Scientist: The binder covers a patch of strands and loops on a fibronectin type-III domain-containing protein from an Acidobacteriota bacterium.

The target reads: MSRVDQGKSGELLVKVTPVQRARHYEIRYGALGTGGTPATTFGSTAIASAQKAASVDNLTPGTTYTFQVRAYGKLGFTEWSNPVQRMCI

The starting 92-residue minibinder reads: NPVNNFVAILIRFRRKLENAREEFRRLGDVSERTIRALKRSIESLRREFREFLRRHPSDEEVAEHADTLTDTIADQREFVEALERKVRRARQ

The two are predicted to dock like this:
Amino acid sequence: MSRVDQGKSGELLVKVTPVQRARHYEIRYGALGTGGTPATTFGSTAIASAQKAASVDNLTPGTTYTFQVRAYGKLGFTEWSNPVQRMCI
Amino acid sequence: NPVNNFVAILIRFRRKLENAREEFRRLGDVSERTIRALKRSIESLRREFREFLRRHPSDEEVAEHADTLTDTIADQREFVEALERKVRRARQ
């Protein structure tokens, strides 16, 4: 997992650190609750490679999201990364 | 993004396959219904890939990833067949 940057309003951009021998990646994300309580519902998206930042849109401005990434390769999935949090504007 | 959408389809299939592999590891068996469903799904996925390529004949990003997607689908197909062989051997 690398970092999460602000895109357009309602969009966060996830820059994934490449993993050796990975073919594709899966990103999961969820909204934190009031006061930073843990996310309980997660969405996901997939990306073909880590070359470009992944756009995650339709997010709520003012809400903080947690993001995790795992790589997908010939032998399967890696573990989920340590989470990264960012407020969407 | 068409390529990322197709990758999501590949990942969804792989999760089903991994669930079946885990079931075999835990129980030493996987139902015949599950094996047949995996075989139908991988063949459907192969047809979907051909249609995906036809719909995007001049897309540079599709062309960039086509070989990797092909290899991934072939690997997943081989893994379904290998699981089927393991299940049949365990039932002898």
């Amino acid at each position: 997992m690398s970092r999460v940057d602000q895109g357009k309003s309602g969009e966060l951009l996830v820059k994934v650190t490449p993993v050796q021998r990975a073919r594709h990646y899966e990103i999961r994300y969820g909204a934190l609750g009031t006061g930073g309580t843990p996310a309980t519902t997660f969405g996901s998206t997939a990306i073909a490679s880590a070359q470009k930042a992944a756009s995650v849109d339709n997010l709520t401005p003012g809400t903080t999201y947690t993001f995790q990434v795992r790589a997908y390769g010939k032998l399967g999935f890696t573990e989920w990364s340590n989470p990264v949090q960012r407020m969407c504007i | 993004n068409p390529v990322n959408n197709f990758v999501a389809i590949l990942i969804r299939f792989r999760r089903k396959l991994e669930n079946a592999r885990e079931e075999f590891r835990r129980l030493g068996d996987v139902s015949e219904r599950t094996i047949r469903a995996l075989k139908r799904s991988i063949e459907s996925l192969r047809r979907e890939f051909r249609e995906f390529l036809r719909r995007h004949p001049s897309d540079e990003e599709v062309a960039e990833h086509a070989d990797t997607l092909t290899d991934t689908i072939a690997d997943q197909r081989e893994f379904v067949e290998a699981l089927e062989r393991k299940v049949r051997r365990a039932r002898q």

How do they meet?

Colleague: The binder's first helix lies across the target's A46, I47, A48, H24, E26, Y72 and F77, while its third helix reaches R23, A48, Y72 and K74. All structures and outcomes here are computed, not measured.

Scientist: What would you expect L38->F to do to binding strength?

Colleague: It is predicted to strengthen it, and this mutant becomes the running best. Position 38 is in the binder's second helix, where neither side chain has a lasting target contact. Elsewhere, binder T72 switches its hydrogen bond from target R23 to H24, and binder D75 gains a salt bridge to target K74, so the benefit seems indirect.

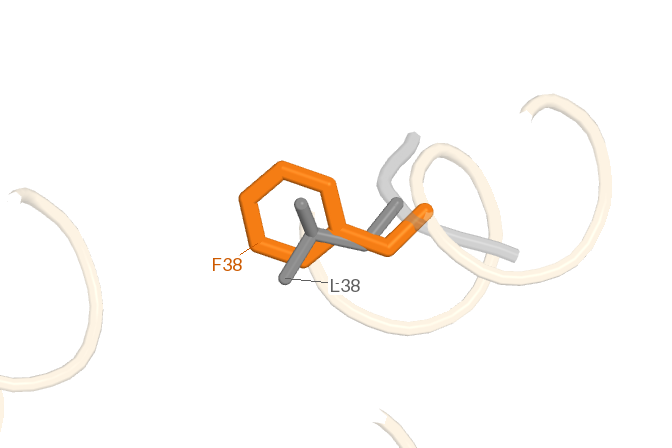
L38->F, with the old side chain gray and the new orange; target residues, blue in close-ups, are too distant to appear. Only one of the repeated predictions is pictured each time, with dashes for its possible hydrogen bonds; only those that persist from model to model count as bonds in the text.

Scientist: Does N4->K leave binding better or worse than the running best?

Colleague: Far worse, by prediction. This first-helix asparagine rests against target A46 and I47 and hydrogen-bonds to the A48 backbone. Lysine trades all that for a hydrogen bond to target T45, suggesting that the short amide fits where a long, charged chain cannot.

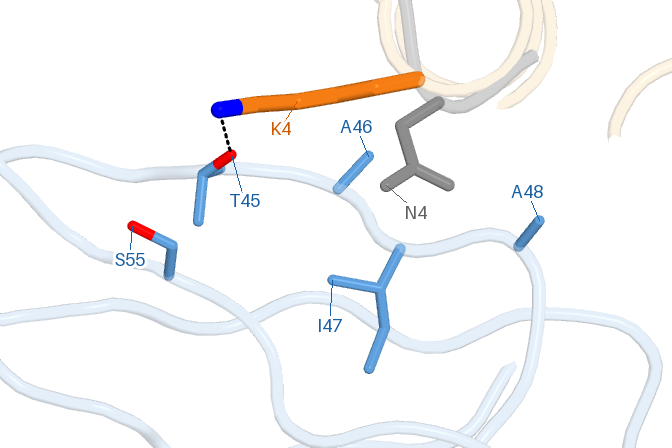
N4->K with target T45, A46, I47 and A48.

Scientist: Is it true that the R15->W mutant binds more poorly?

Colleague: No, predicted binding is comparable, so arginine stays. On the first helix, it forms a salt bridge with target E26 and touches F77, but sits near the positive R70. Tryptophan contacts F77 and hydrogen-bonds to E26. Relief from repulsion may offset the lost bridge.

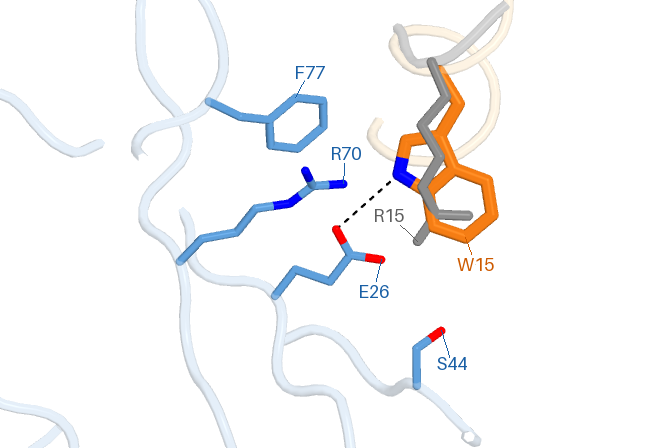
R15->W with target E26, R70 and F77.

Scientist: Would T68->E tighten or loosen the grip?

Colleague: Loosen it, in the model. The third-helix threonine leans on target R23. Glutamate touches both R23 and H24 but forms no salt bridge, so it may be confining a charge without compensation.

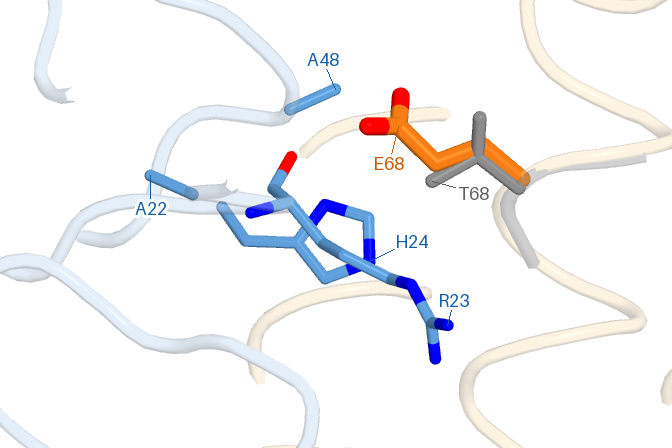
T68->E with target R23 and H24.

Scientist: Is V7->I likely to hurt the interaction?

Colleague: Yes, it is predicted to hurt badly. Both side chains sit on the first helix against target H24, A46 and A48, and binder T68 even gains contact with H24. The contacts don't explain the drop, though the extra methyl group might crowd a snug site.

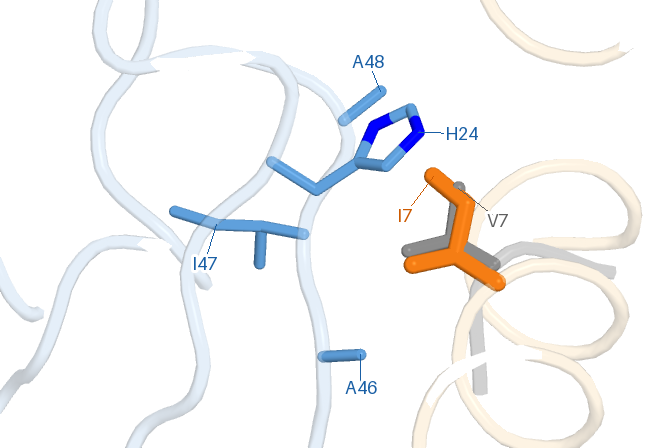
V7->I with target H24, A46 and A48.

Scientist: Would I11->N disrupt binding?

Colleague: Yes, severely, according to the prediction. The first-helix isoleucine lies against target E26 and F77. The mutant cannot be placed reliably, so its contacts are unknown, but a polar amide is plausibly a poor cover for the F77 ring.

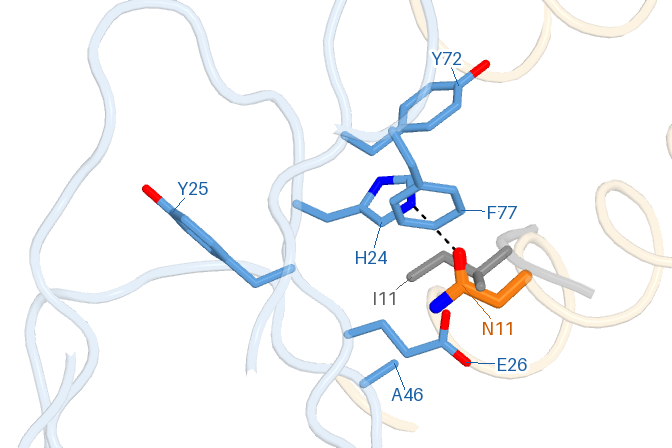
I11->N with target E26, Y72 and F77.

Scientist: What should I11->L do to binding strength, if anything?

Colleague: It is expected to strengthen it, and joins L38->F in the running best. Leucine keeps target F77 and exchanges E26 for H24 and Y72. Branching farther from the backbone may suit these rings. Binder D75 also gains a hydrogen bond to target Y72 while letting go of K74.

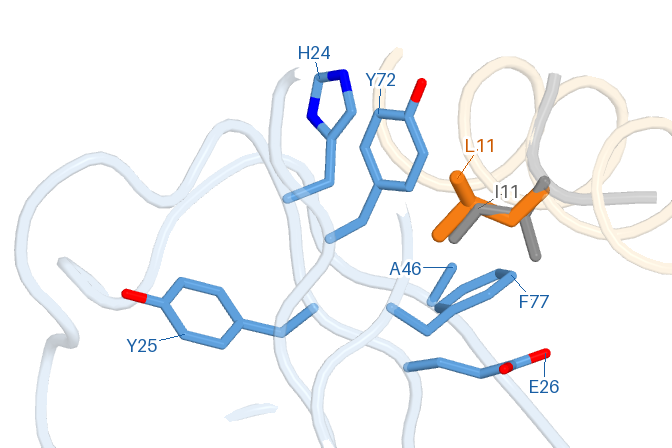
I11->L with target H24, E26, Y72 and F77.

Scientist: Is binding better or worse with V3->A?

Colleague: Worse, as modelled. Either residue, early in the first helix, only grazes target A48, which explains little. The cost may lie elsewhere: despite some new contacts, binder L11 loses target H24, and binder D71 trades its salt bridge with target R23 for a backbone hydrogen bond.

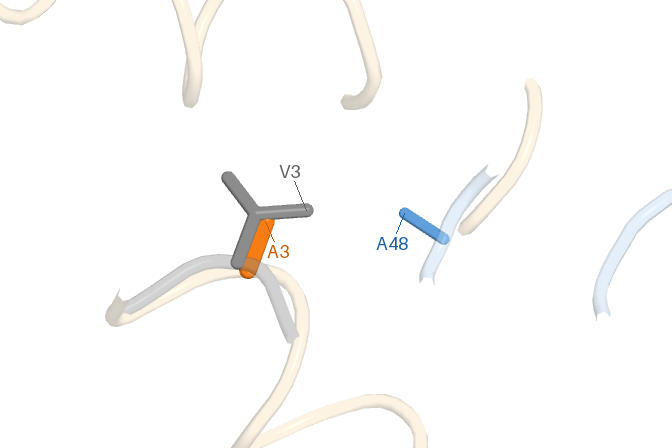
V3->A with target A48.

Scientist: Am I to expect poorer binding from A8->E?

Colleague: No, computed binding is comparable, and alanine stays. It just brushes target A46 from the first helix. Glutamate skims S44, T45 and A46 without engaging them, as one might expect at the rim of an interface.

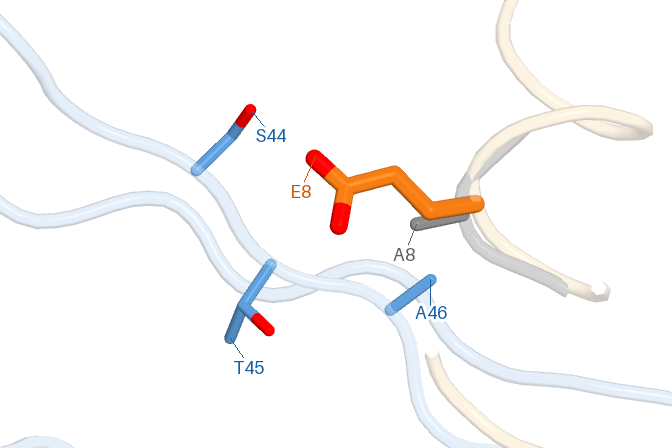
A8->E with target S44, T45 and A46.

Scientist: Does D75->E tighten or loosen the hold?

Colleague: The prediction is a looser hold. This third-helix aspartate pairs with target R23 and hydrogen-bonds to Y72. Glutamate keeps R23 and touches K74, but loses the Y72 bond. Binder Q76 loses its own bond to Y72, D71 its bridge to R23, and L11 its contact with H24. The added length seems to unsettle a shared network.

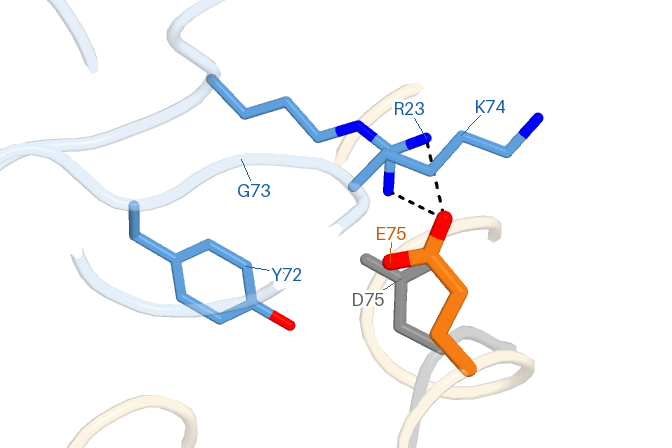
D75->E with target R23, Y72 and K74.

Scientist: Could D75->Q hurt the interaction?

Colleague: Yes, the predicted damage is large. Glutamine hydrogen-bonds to target Y72 and the K74 backbone, but neither it nor binder D71 forms a salt bridge with R23. Binder L11 and E18 also lose target H24 and F77, respectively. Taken with glutamate, this suggests that both charge and short reach matter.

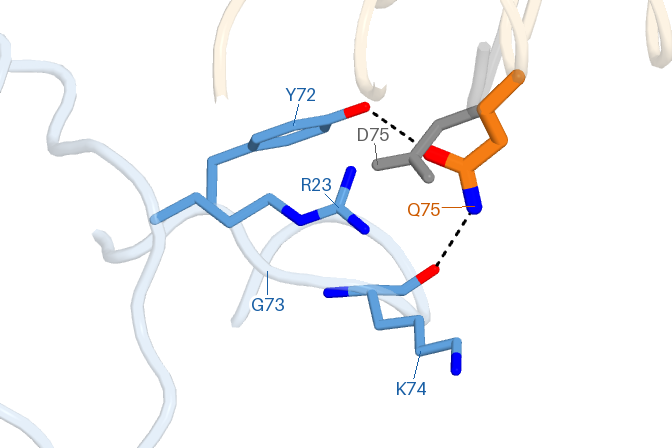
D75->Q with target R23, Y72 and K74.

Scientist: Would E78->Q disturb binding?

Colleague: No, modelled binding looks undisturbed, and the running best stands. The third-helix glutamate scarcely reaches target K74, and glutamine has no persistent contact, so there is apparently little to lose.

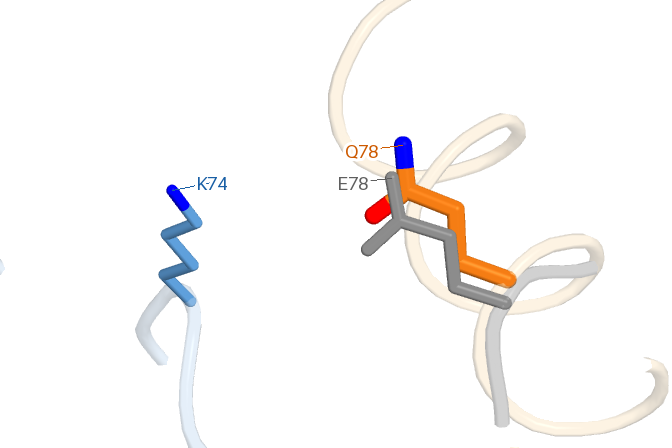
E78->Q with target K74.

Scientist: What do you expect from Q76->V?

Colleague: Much weaker predicted binding. The third-helix glutamine hydrogen-bonds to target Y72, which valine's short, nonpolar side chain cannot do. The mutant has no trustworthy bound arrangement, so blaming that bond remains an inference.

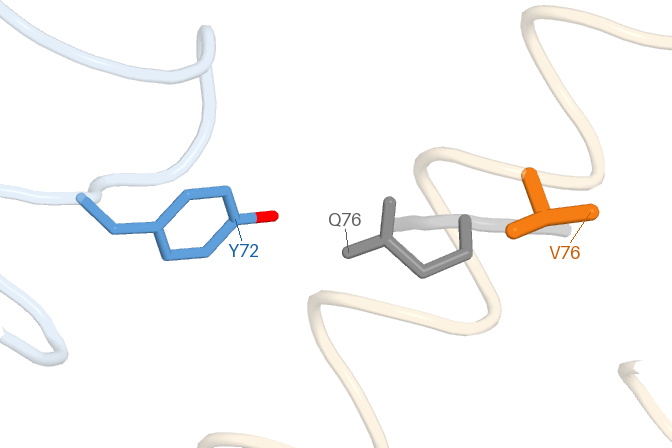
Q76->V laid onto the earlier design's pose, with target Y72.

Scientist: Tell me whether L69->Y leaves the binder holding the target better or worse than the running best.

Colleague: Worse, in the prediction. The third-helix leucine hardly meets target H24, whereas tyrosine presses against it. Binder T68 also gains H24, but L11 and T72 stop packing there, and binder D71 loses its bridge to target R23. The bulky ring may displace more useful contacts.

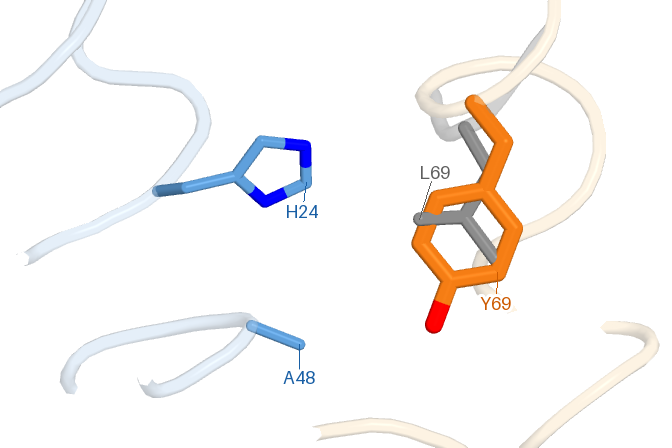
L69->Y with target H24 and A48.

Scientist: Is it true that E18->S weakens binding?

Colleague: Yes, that is the computed result. Glutamate reaches from the first helix to target F77, while serine makes no stable contact. Binder R14 and D75 also lose their hydrogen bonds to target Y72, and D71 its bridge to R23. Serine is probably too short to support this edge.

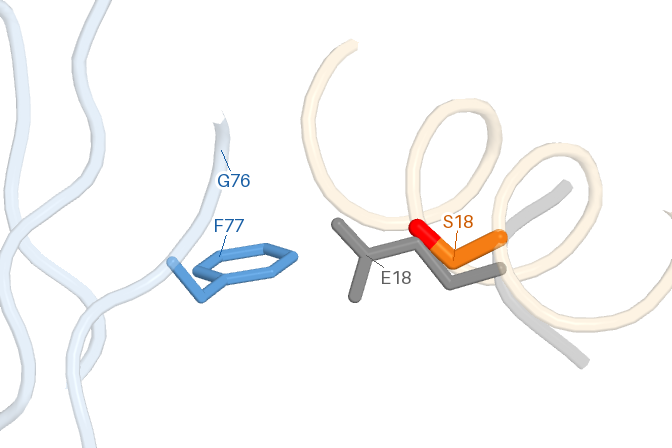
E18->S with target G76 and F77.

Scientist: Would R14->G tighten or loosen the grip?

Colleague: Tighten it, by prediction, so the running best takes this edit too. The first-helix arginine lies against target Y72 and F77 and hydrogen-bonds to Y72; glycine only skims them. Binder E18 and R21 now hydrogen-bond to the target backbone at F77 and L75, respectively, and binder L11 shifts from H24 to E26. Removing bulk may let the helix settle, outweighing the Y72 contacts that binder T72 and D75 also lose.

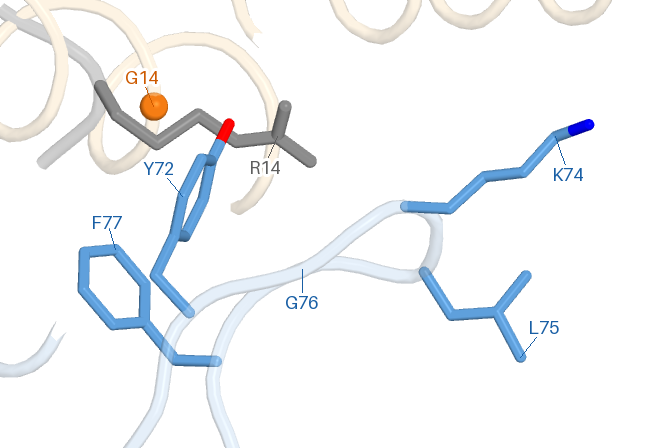
R14->G with target Y72, L75 and F77.

Scientist: Is L11->F likely to harm the interaction?

Colleague: No, it is predicted to stay about the same, so leucine remains. Phenylalanine keeps target E26, Y72 and F77 and adds H24, Y25 and A46. Meanwhile, binder E78 loses the salt bridge it makes to target K74 in the running best. Wider contact need not mean a better fit.

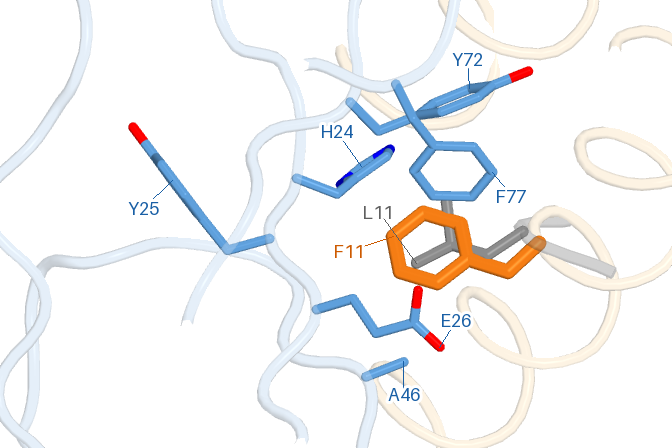
L11->F with target H24, Y25, E26, A46, Y72 and F77.

Scientist: Would E78->D disrupt binding?

Colleague: No, computed binding is about equal, and glutamate stays. The shorter aspartate gives up the bridge to target K74, while binder T72 gains contact with target Y72. As with glutamine earlier, the position appears to contribute little.

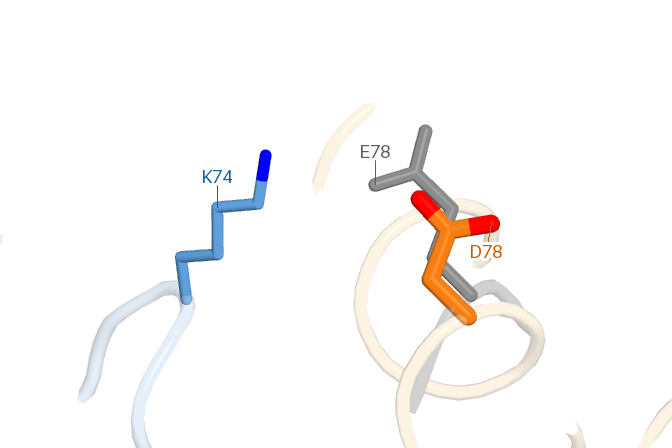
E78->D with target K74.

Scientist: Which design is best overall?

Colleague: The one carrying L38->F + I11->L + R14->G, which has a confidently modelled interface and is predicted to bind far better than the start.

Its sequence is: NPVNNFVAILLRFGRKLENAREEFRRLGDVSERTIRAFKRSIESLRREFREFLRRHPSDEEVAEHADTLTDTIADQREFVEALERKVRRARQ

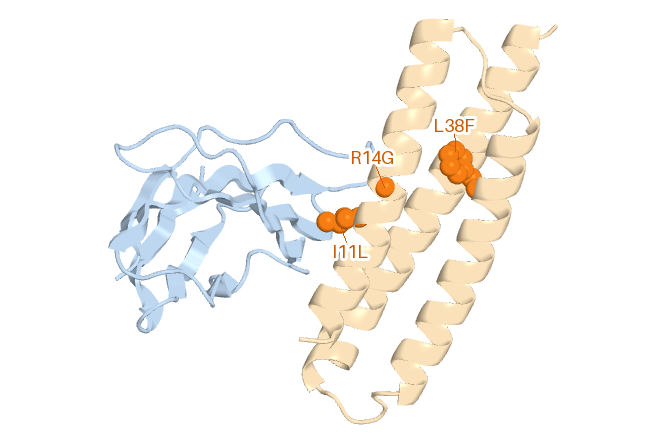
The final complex, with the target pale blue, the binder pale orange and the side chains changed by L38->F + I11->L + R14->G as orange spheres.

Scientist: So what does this target want from a binder?

Colleague: On the binder's first helix, the predictions favor asparagine at 4 for the target's A48 backbone, valine at 7, and a hydrophobic residue at 11 against target Y72 and F77, with leucine and phenylalanine about equal. They prefer glycine to arginine at 14, with binder E18 and R21 reaching the target backbone. On the third helix, they favor a short acid at 75, joining binder D71 at target R23, and glutamine at 76 for target Y72. Away from the interface, phenylalanine is preferred to leucine at 38.

Binder positions 8, 15 and 78 tolerate the edits tried. The predictions argue against lysine at 4, a polar amide at 11, the larger replacements at 7, 68 and 69, the smaller ones at 3, 18 and 76, and a longer or neutral side chain at 75.